# A minibinder against a Spirosoma DUF4347 protein

Our target was a DUF4347 domain-containing protein from Spirosoma, possibly a single domain of it. The site was a surface of strands and loops rich in aromatic and aliphatic side chains.

Target sequence: MAMVHLYDNTPSTRFGIDNSVASGANARSEDRIKKPVINVNEMRQALDDLLRTNTSVEQLLIETHGGPGKIGIGVDVIDHTFVNSWFGDRGYERLFASSARILFNGCNVAEGANGWRFLEAFGTVFLKLNGGQVTGWTSGGSSNPFNGHVVHLWGDVRSVFFAPGGTILERFEQ

The 64-residue starting minibinder: MKFSPNFDKLPEKAKKGIDKFTKEFGSKDELSDEDFLIIFKYMQEEGLSDDEVIDTFDTLGEEI

Predicted complex (target, then binder):
């Protein structure tokens, strides 16, 4: 069973210095399957590649830009209303092992009512077969100046738990 | 705003340095480079090495 790190590989400049998501992803991803992407089409290609190789995913870390109930990959923005249209009916639910975890490390992805809707929409598409959890931050993160890794010092985490078959079992905020 | 769940994983000295920052400046939506330097300094004052401070920042960014 595999640990997959899917990350936005577009260049990003913060505070007048280059603090790309790829730099942080590389430091965290030493033992993971790395899937660098620059847009939604490349994200789907990465997921298609995992299907083609019969990869069984235990954990998918999605490291992108974020906002309340949405993620950004390069110039593409995906909110809760577009999750099914981008990813539905493509067989991606077959990627995930039982009790799989999908983790959004982007800022604010789980914030507000739209945050819940996004986690629910994502799990409805990806975890409907074997269940699992979808998790994200309700708060922002900050890149530290020493290695560029994102730090979440304050804030809550939201999870939505799914049964096999796609029924929501629990919504949890820690 | 409460500390993230990863805060509980930190060594006590790191918690003390971060708590000192939080008591002086409060919680913030975004940390500046200067804020990180202050937090770094406070953890060093508690006895952490440079590498231990960087490890603390990495722990605070771990997926949950």
């Amino acid at each position: 069973m595999a640990m997959v790190h899917l990350y936005d590989n577009t260049p990003s400049t913060r505070f007048g210095i280059d603090n790309s998501v790829a730099s942080g992803a590389n430091a965290r991803s030493e033992d993971r399957i790395k899937k660098p992407v620059i847009n939604v089409n490349e994200m789907r290609q990465a997921l298609d590649d995992l299907l083609r190789t019969n990869t069984s995913v235990e954990q998918l870390l999605i490291e992108t830009h974020g906002g309340p109930g949405k993620i950004g990959i390069g110039v593409d923005v995906i909110d809760h209303t577009f999750v099914n249209s981008w990813f539905g009916d493509r067989g991606y639910e077959r990627l995930f092992a039982s009790s799989a975890r999908i983790l959004f490390n982007g800022c604010n992805v789980a914030e507000g009512a739209n945050g819940w809707r996004f986690l629910e929409a994502f799990g409805t598409v990806f975890l409907k077969l074997n269940g699992g959890q979808v998790t994200g931050w309700t708060s922002g993160g900050s890149s530290n100046p020493f290695n560029g890794h994102v730090v979440h010092l304050w804030g809550d985490v939201r999870s939505v738990f799914f049964a096999p078959g796609g029924t929501i079992l629990e919504r949890f905020e820690q | 705003m409460k500390f993230s769940p990863n805060f509980d994983k930190l060594p006590e000295k790191a918690k003390k340095g971060i708590d000192k920052f939080t008591k002086e400046f409060g919680s913030k939506d975004e940390l500046s480079d200067e804020d990180f330097l202050i937090i770094f300094k406070y953890m060093q004052e508690e006895g952490l090495s440079d590498d231990e401070v960087i490890d603390t920042f990495d722990t605070l960014g771990e997926e949950i």

All structures and binding effects here were computed, and confirming them would take experiments. A script chose the replacements, and each mutant was compared with the parent sequence, meaning the best design up to that point.

## The C-terminal tail

We begin with E63F. In the binder's tail, Glu63 formed a salt bridge with target Arg32 and lay against Leu103. Predicted binding went up. The new ring spread across target Leu61, Leu103, Phe104, Asn105, Thr135 and Trp137, and covering this largely nonpolar patch probably outweighed the lost salt bridge. E63F was carried forward.

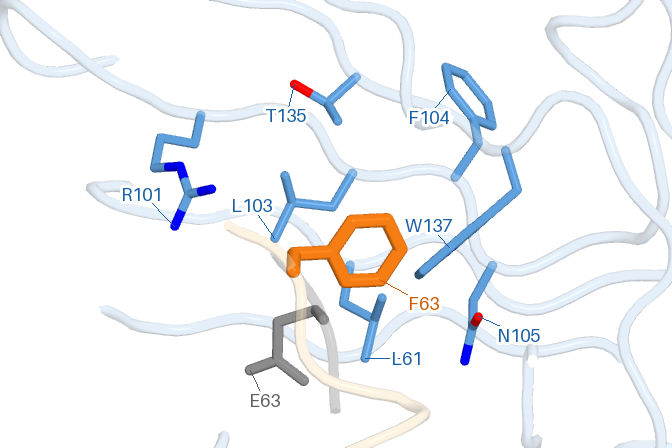
E63F near target Leu103, Phe104 and Trp137, with the old side chain gray, the new one orange and target residues blue. Dashes in these pictures mark polar contacts in a single prediction; the text follows the consensus of the predictions, so the two can differ.

## The helices facing target Val151

L60N changed a leucine in the binder's third helix that rested on target Val151 and Leu153. The replacement sharply decreased predicted affinity. No reliable bound arrangement emerged, plausibly because a polar amide gives up water without compensation between two greasy side chains.

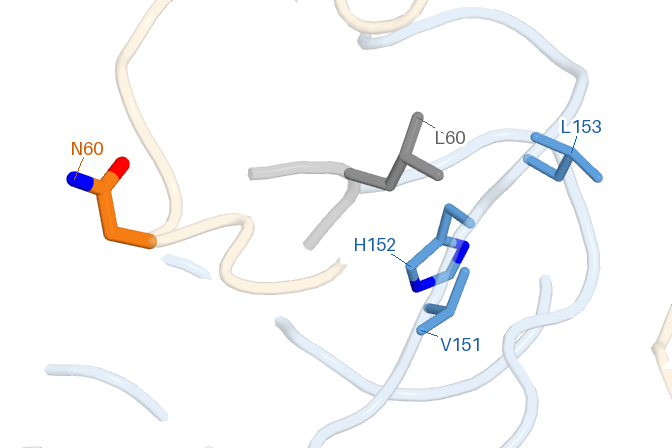
L60N overlaid on the parent's pose, with target Val151, His152 and Leu153.

The next mutant paired L60Q with F36T in the second helix, where Phe36 covered target Ser142 through Pro145 and shared Val151 with binder Leu60. The modelled hold on the target became far looser. The binder had no convincing placement, and this pair alone could not tell us which replacement was responsible.

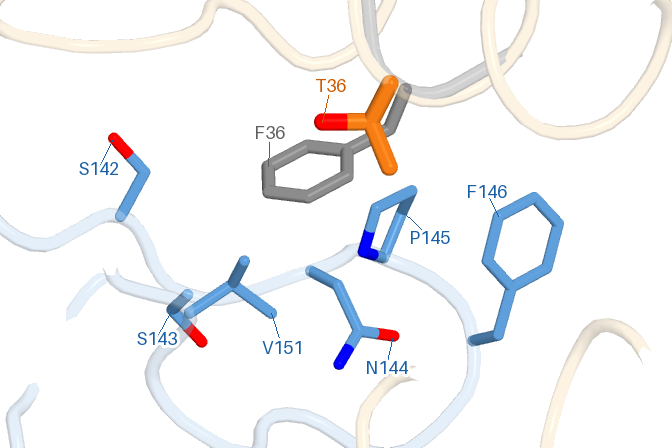
F36T overlaid on the parent's pose, with target Ser142 through Phe146 and Val151.

F36R replaced the same ring, together with K28L at a loop lysine that had touched target Trp154 since E63F. With both in place, the binder was predicted to fall far short of the parent sequence. Its position became uncertain. Burying a charge where the ring had been is a likely cause, although K28L may have contributed.

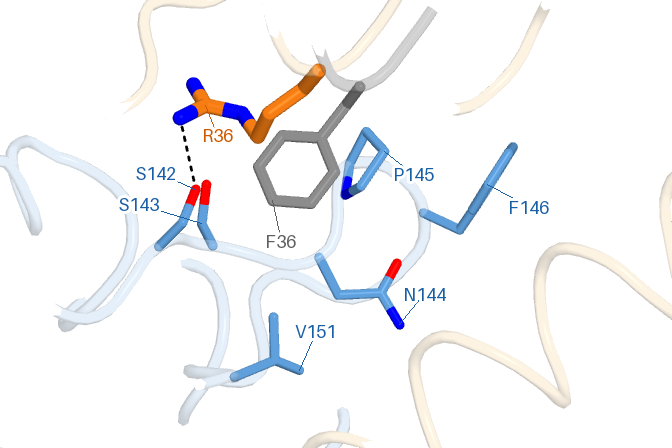
F36R with target Ser142 through Phe146 and Val151.

L60Q then came alone, removing the leucine from target Val151 and Leu153. Computed binding went down steeply, with no dependable pose. Amides of both lengths had now failed, suggesting a need for a nonpolar side chain. L60Q was also enough to explain the earlier pair, leaving the effect of F36T unknown.

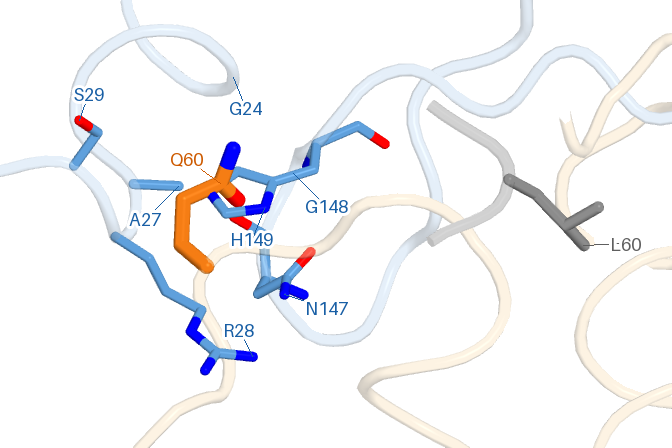
L60Q overlaid on the parent's pose, with target Arg28, Asn147 and His149.

V53I enlarged a third-helix valine that had no consistent contact with the target. It left predicted affinity essentially unaltered. Isoleucine found no lasting partner either, and valine stayed.

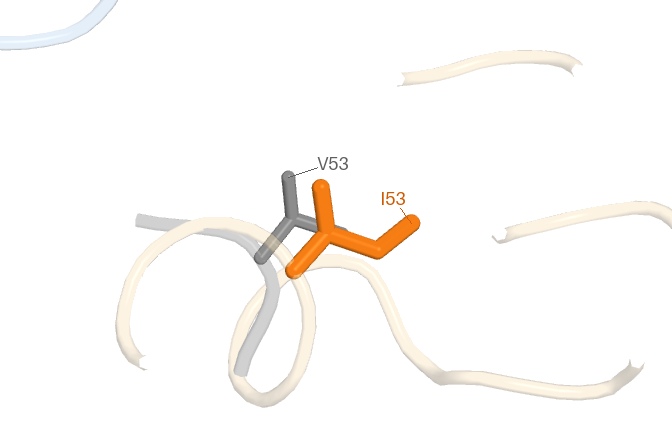
V53I, with no target residue close enough to draw.

## The connecting loop and second helix

D29N changed a loop aspartate that only grazed target Asn108 and Gly140. The modelled hold became tighter. Asn29 formed hydrogen bonds with Asn108 and the Gly140 backbone, while binder Lys28 left target Trp154. An amide can donate hydrogen bonds as well as accept them, which may explain its advantage over a carboxylate. D29N joined the parent sequence.

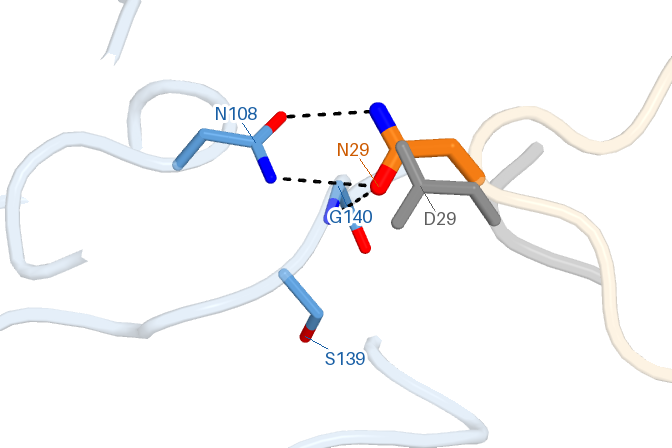
D29N with target Asn108, Ser139 and Gly140.

L37F put a ring where the binder's leucine met target Phe146. With it in place, the binder roughly matched the parent sequence in predicted binding. Phe37 also reached target Pro145, but the added contact brought no evident benefit and leucine was retained.

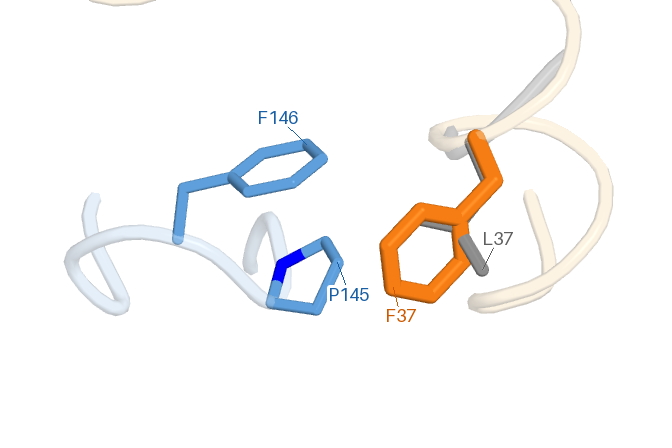
L37F with target Pro145 and Phe146.

I39K arrived with F63M. Binder Ile39 brushed target Leu153, while Phe63 covered the patch around target Leu103 and Trp137. Predicted binding dropped heavily, and no trustworthy complex emerged. A charge beside a nonpolar surface, the loss of the flat ring, or both could account for it.

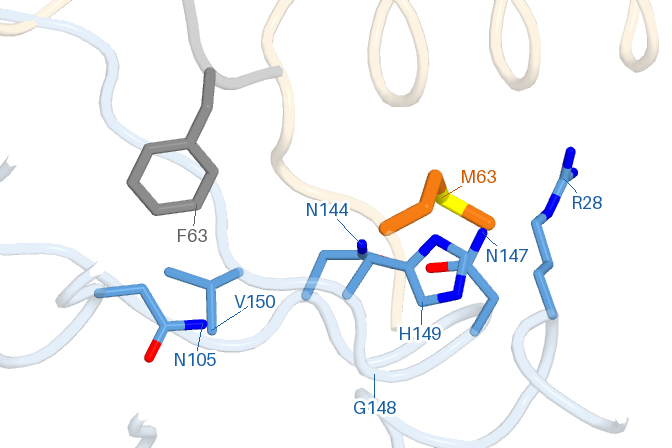
F63M overlaid on the parent's pose, with target Arg28, Asn105 and His149.

## The chain ends near target Trp137 and Val157

N6M replaced a loop asparagine that skimmed target Trp137. Computed affinity was about the same, and the replacement was dropped. Met6 made no steady contact. Elsewhere, binder Pro5 regained target Trp137 and Thr22 hydrogen-bonded to Trp154, while Phe63 lost Leu61 and Phe104, shifts that may have cancelled out.

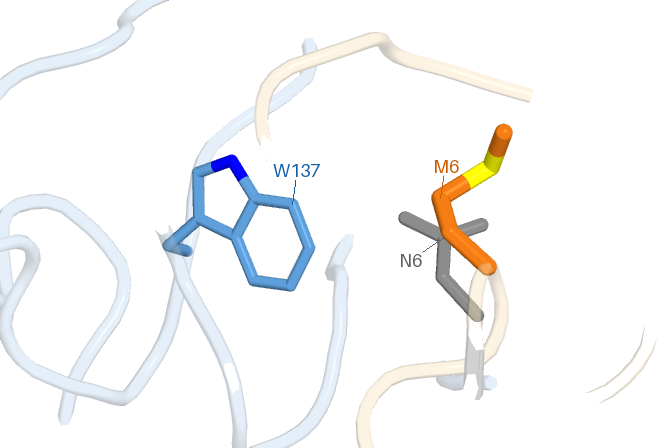
N6M with target Trp137.

D33N and I64P came together. Binder Asp33 lay on target Pro145, and the terminal Ile64 touched target Gln174 while its backbone hydrogen-bonded to Arg101. The predicted grip tightened. Those contacts all survived, and Pro64 added target Val157. Proline may have steadied the tail, or removing a negative charge may have helped. Both were kept, and neither could be credited separately.

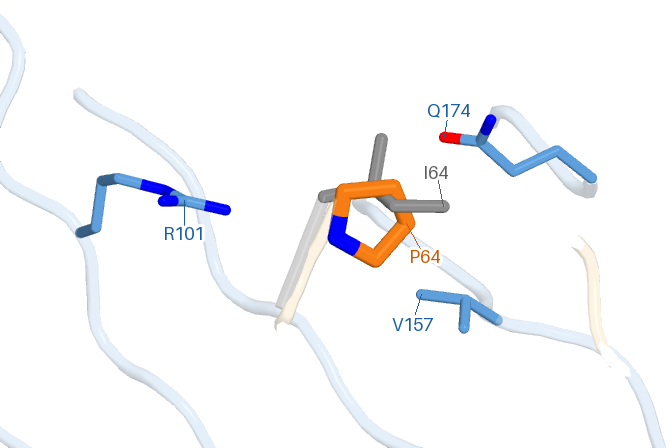
I64P with target Arg101, Val157 and Gln174.

Next were P5L and F57V. Binder Pro5 sat against target Val157 and Gln174, and Phe57, in the third helix, against Asn144, Phe146 and Val151. This mutant was predicted to underperform the parent sequence. Leu5 added target Trp137, but Val57 lost Phe146 and scarcely reached its other partners. Lost aromatic packing seems a likely cause, though a more flexible loop could also matter.

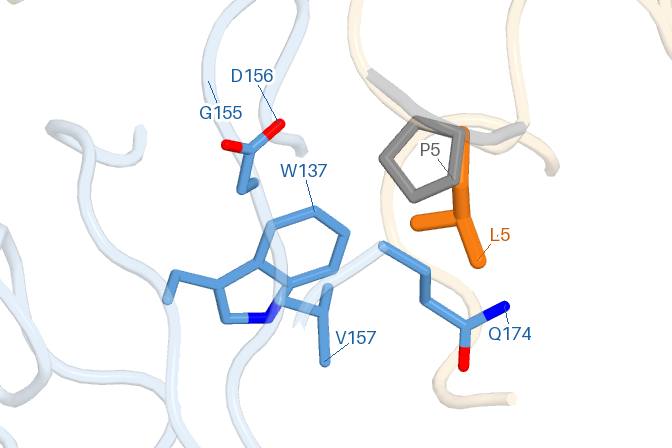
P5L with target Trp137, Val157 and Gln174.

## Around target Phe146 and Trp154

L37F returned on the updated parent sequence, again replacing the leucine against target Phe146. Predicted binding stayed put. The ring added target Pro145 as before and was not adopted.

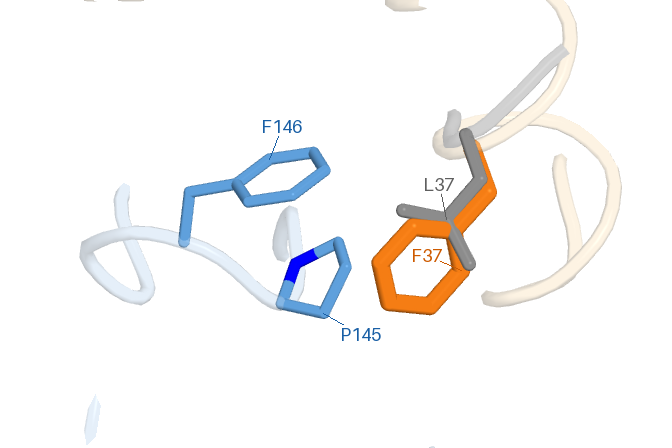
L37F beside target Pro145 and Phe146.

P5T changed the proline on target Val157 and Gln174, while S27F changed a loop serine on target Trp154. Together they greatly decreased computed affinity. Thr5 kept only Gln174. Phe27 still touched Trp154, but binder Phe21 and Thr22 lost it. The bulky ring may have displaced them, although losing proline remains another explanation.

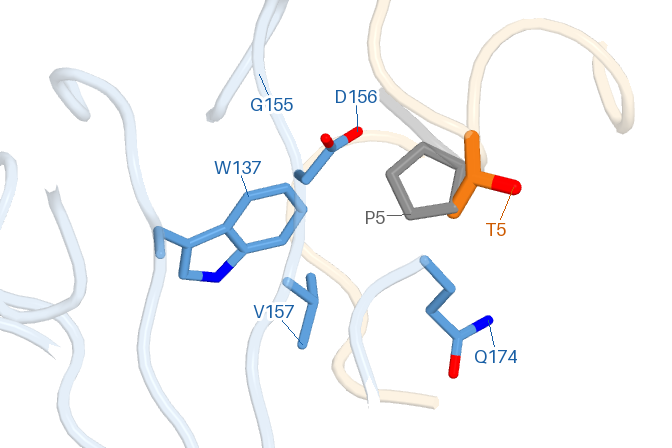
P5T with target Trp137, Val157 and Gln174.

E24D shortened a first-helix glutamate with no regular target partner. The modelled hold was neither tighter nor looser. Aspartate preserved the charge and likewise stayed off the interface, and the parent sequence stood.

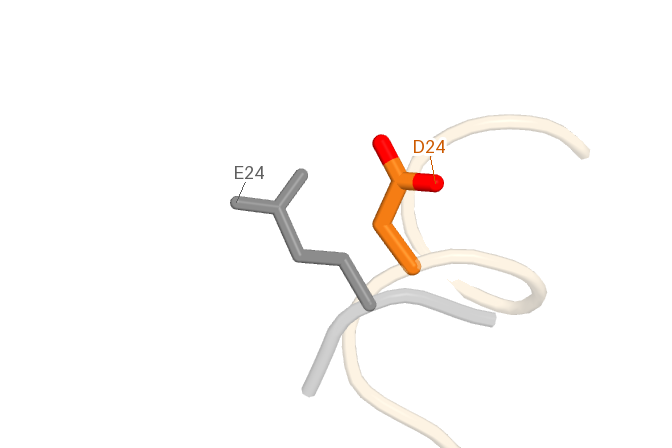
E24D, with no target residue near enough to show.

F25H altered a first-helix residue without a stable target contact, and came with L37F at the position facing target Phe146. The mutant came out level with the parent sequence in predicted binding and was set aside. His25 remained disengaged, and Phe37 again extended to target Pro145.

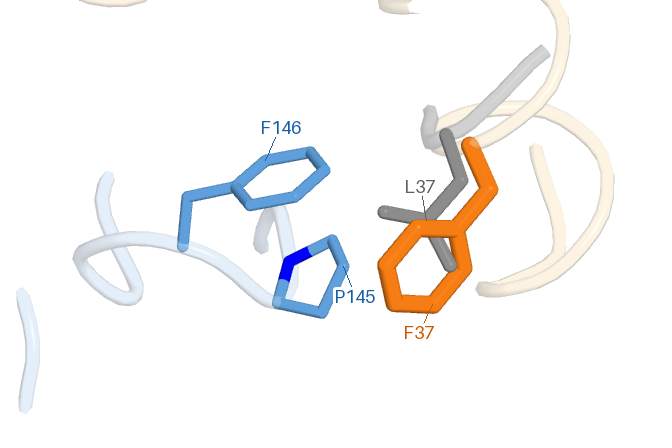
L37F alongside target Pro145 and Phe146.

E30K reversed the charge of a loop glutamate lightly touching target Ser142, again with L37F opposite Phe146. Computed binding held about steady, so neither was kept. Yet Lys30 formed a salt bridge with target Asp18 and met Ser20 and Cys107, while Phe37 reached Pro145. The contacts do not explain the unchanged result, though surface salt bridges often yield little in competition with water.

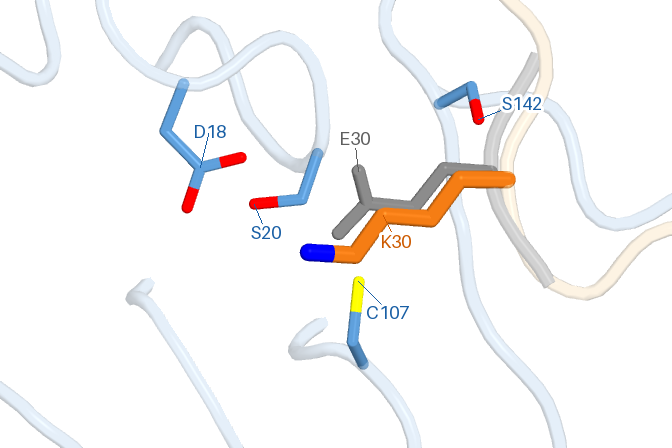
E30K with target Asp18, Ser20, Cys107 and Ser142.

I18F enlarged a first-helix isoleucine resting on target Leu153. It lowered predicted affinity by a wide margin. Phe18 touched both Leu153 and Trp154, but binder Ser4 lost its hydrogen bond to the target's His152 backbone. The ring probably crowded a closely fitted region.

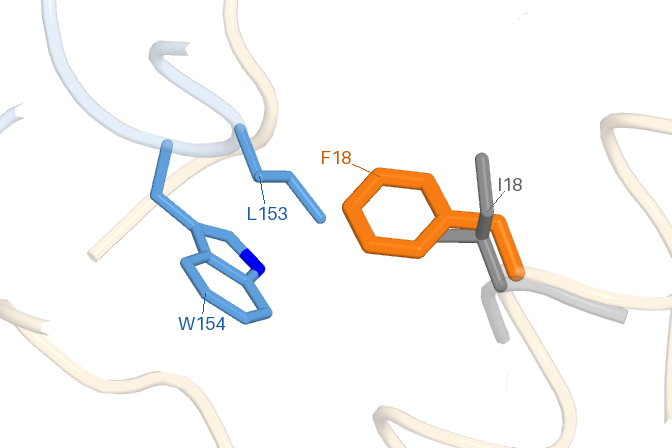
I18F with target Leu153 and Trp154.

## What this target wants from a binder

The best design carried E63F, D29N, D33N and I64P. It was predicted to bind far better than the start, with a confidently modelled interface.

Final sequence: MKFSPNFDKLPEKAKKGIDKFTKEFGSKNELSNEDFLIIFKYMQEEGLSDDEVIDTFDTLGEFP

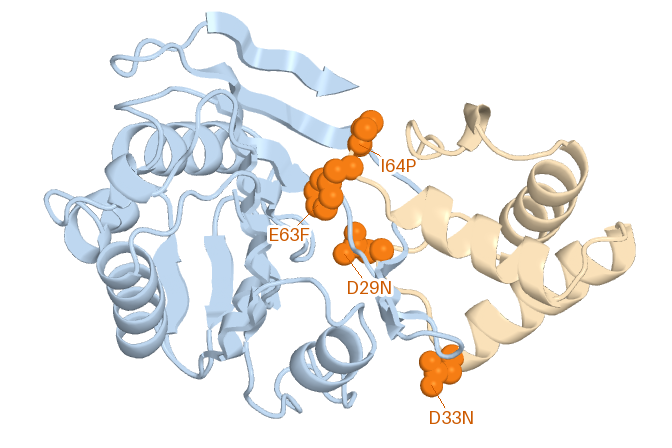
The final complex, with the target pale blue, the binder pale orange and side chains that differ from the start as orange spheres.

The predictions favored a closely fitted nonpolar center, with binder Leu60 on target Val151 and Leu153, and the modestly sized Ile18 on Leu153. They also favored an aromatic ring at binder position 63 over target Leu103 and Trp137, and a neutral amide at 29 for target Asn108 and Gly140. Binder Asn33 and Pro64 were favored as a pair. Keeping the binder's Phe36 and Phe57 against the target's Asn144 and Val151, and Pro5 against Val157, looked prudent, though that evidence came only from paired replacements.

The predictions argued against polar amides at binder position 60 and a ring at 18, and less certainly against charges at 36 or 39 and bulk at 27. Extra contacts at 30 and 37 brought no predicted gain, so a side chain's fit and chemistry appeared to matter more than how much of the target it touched.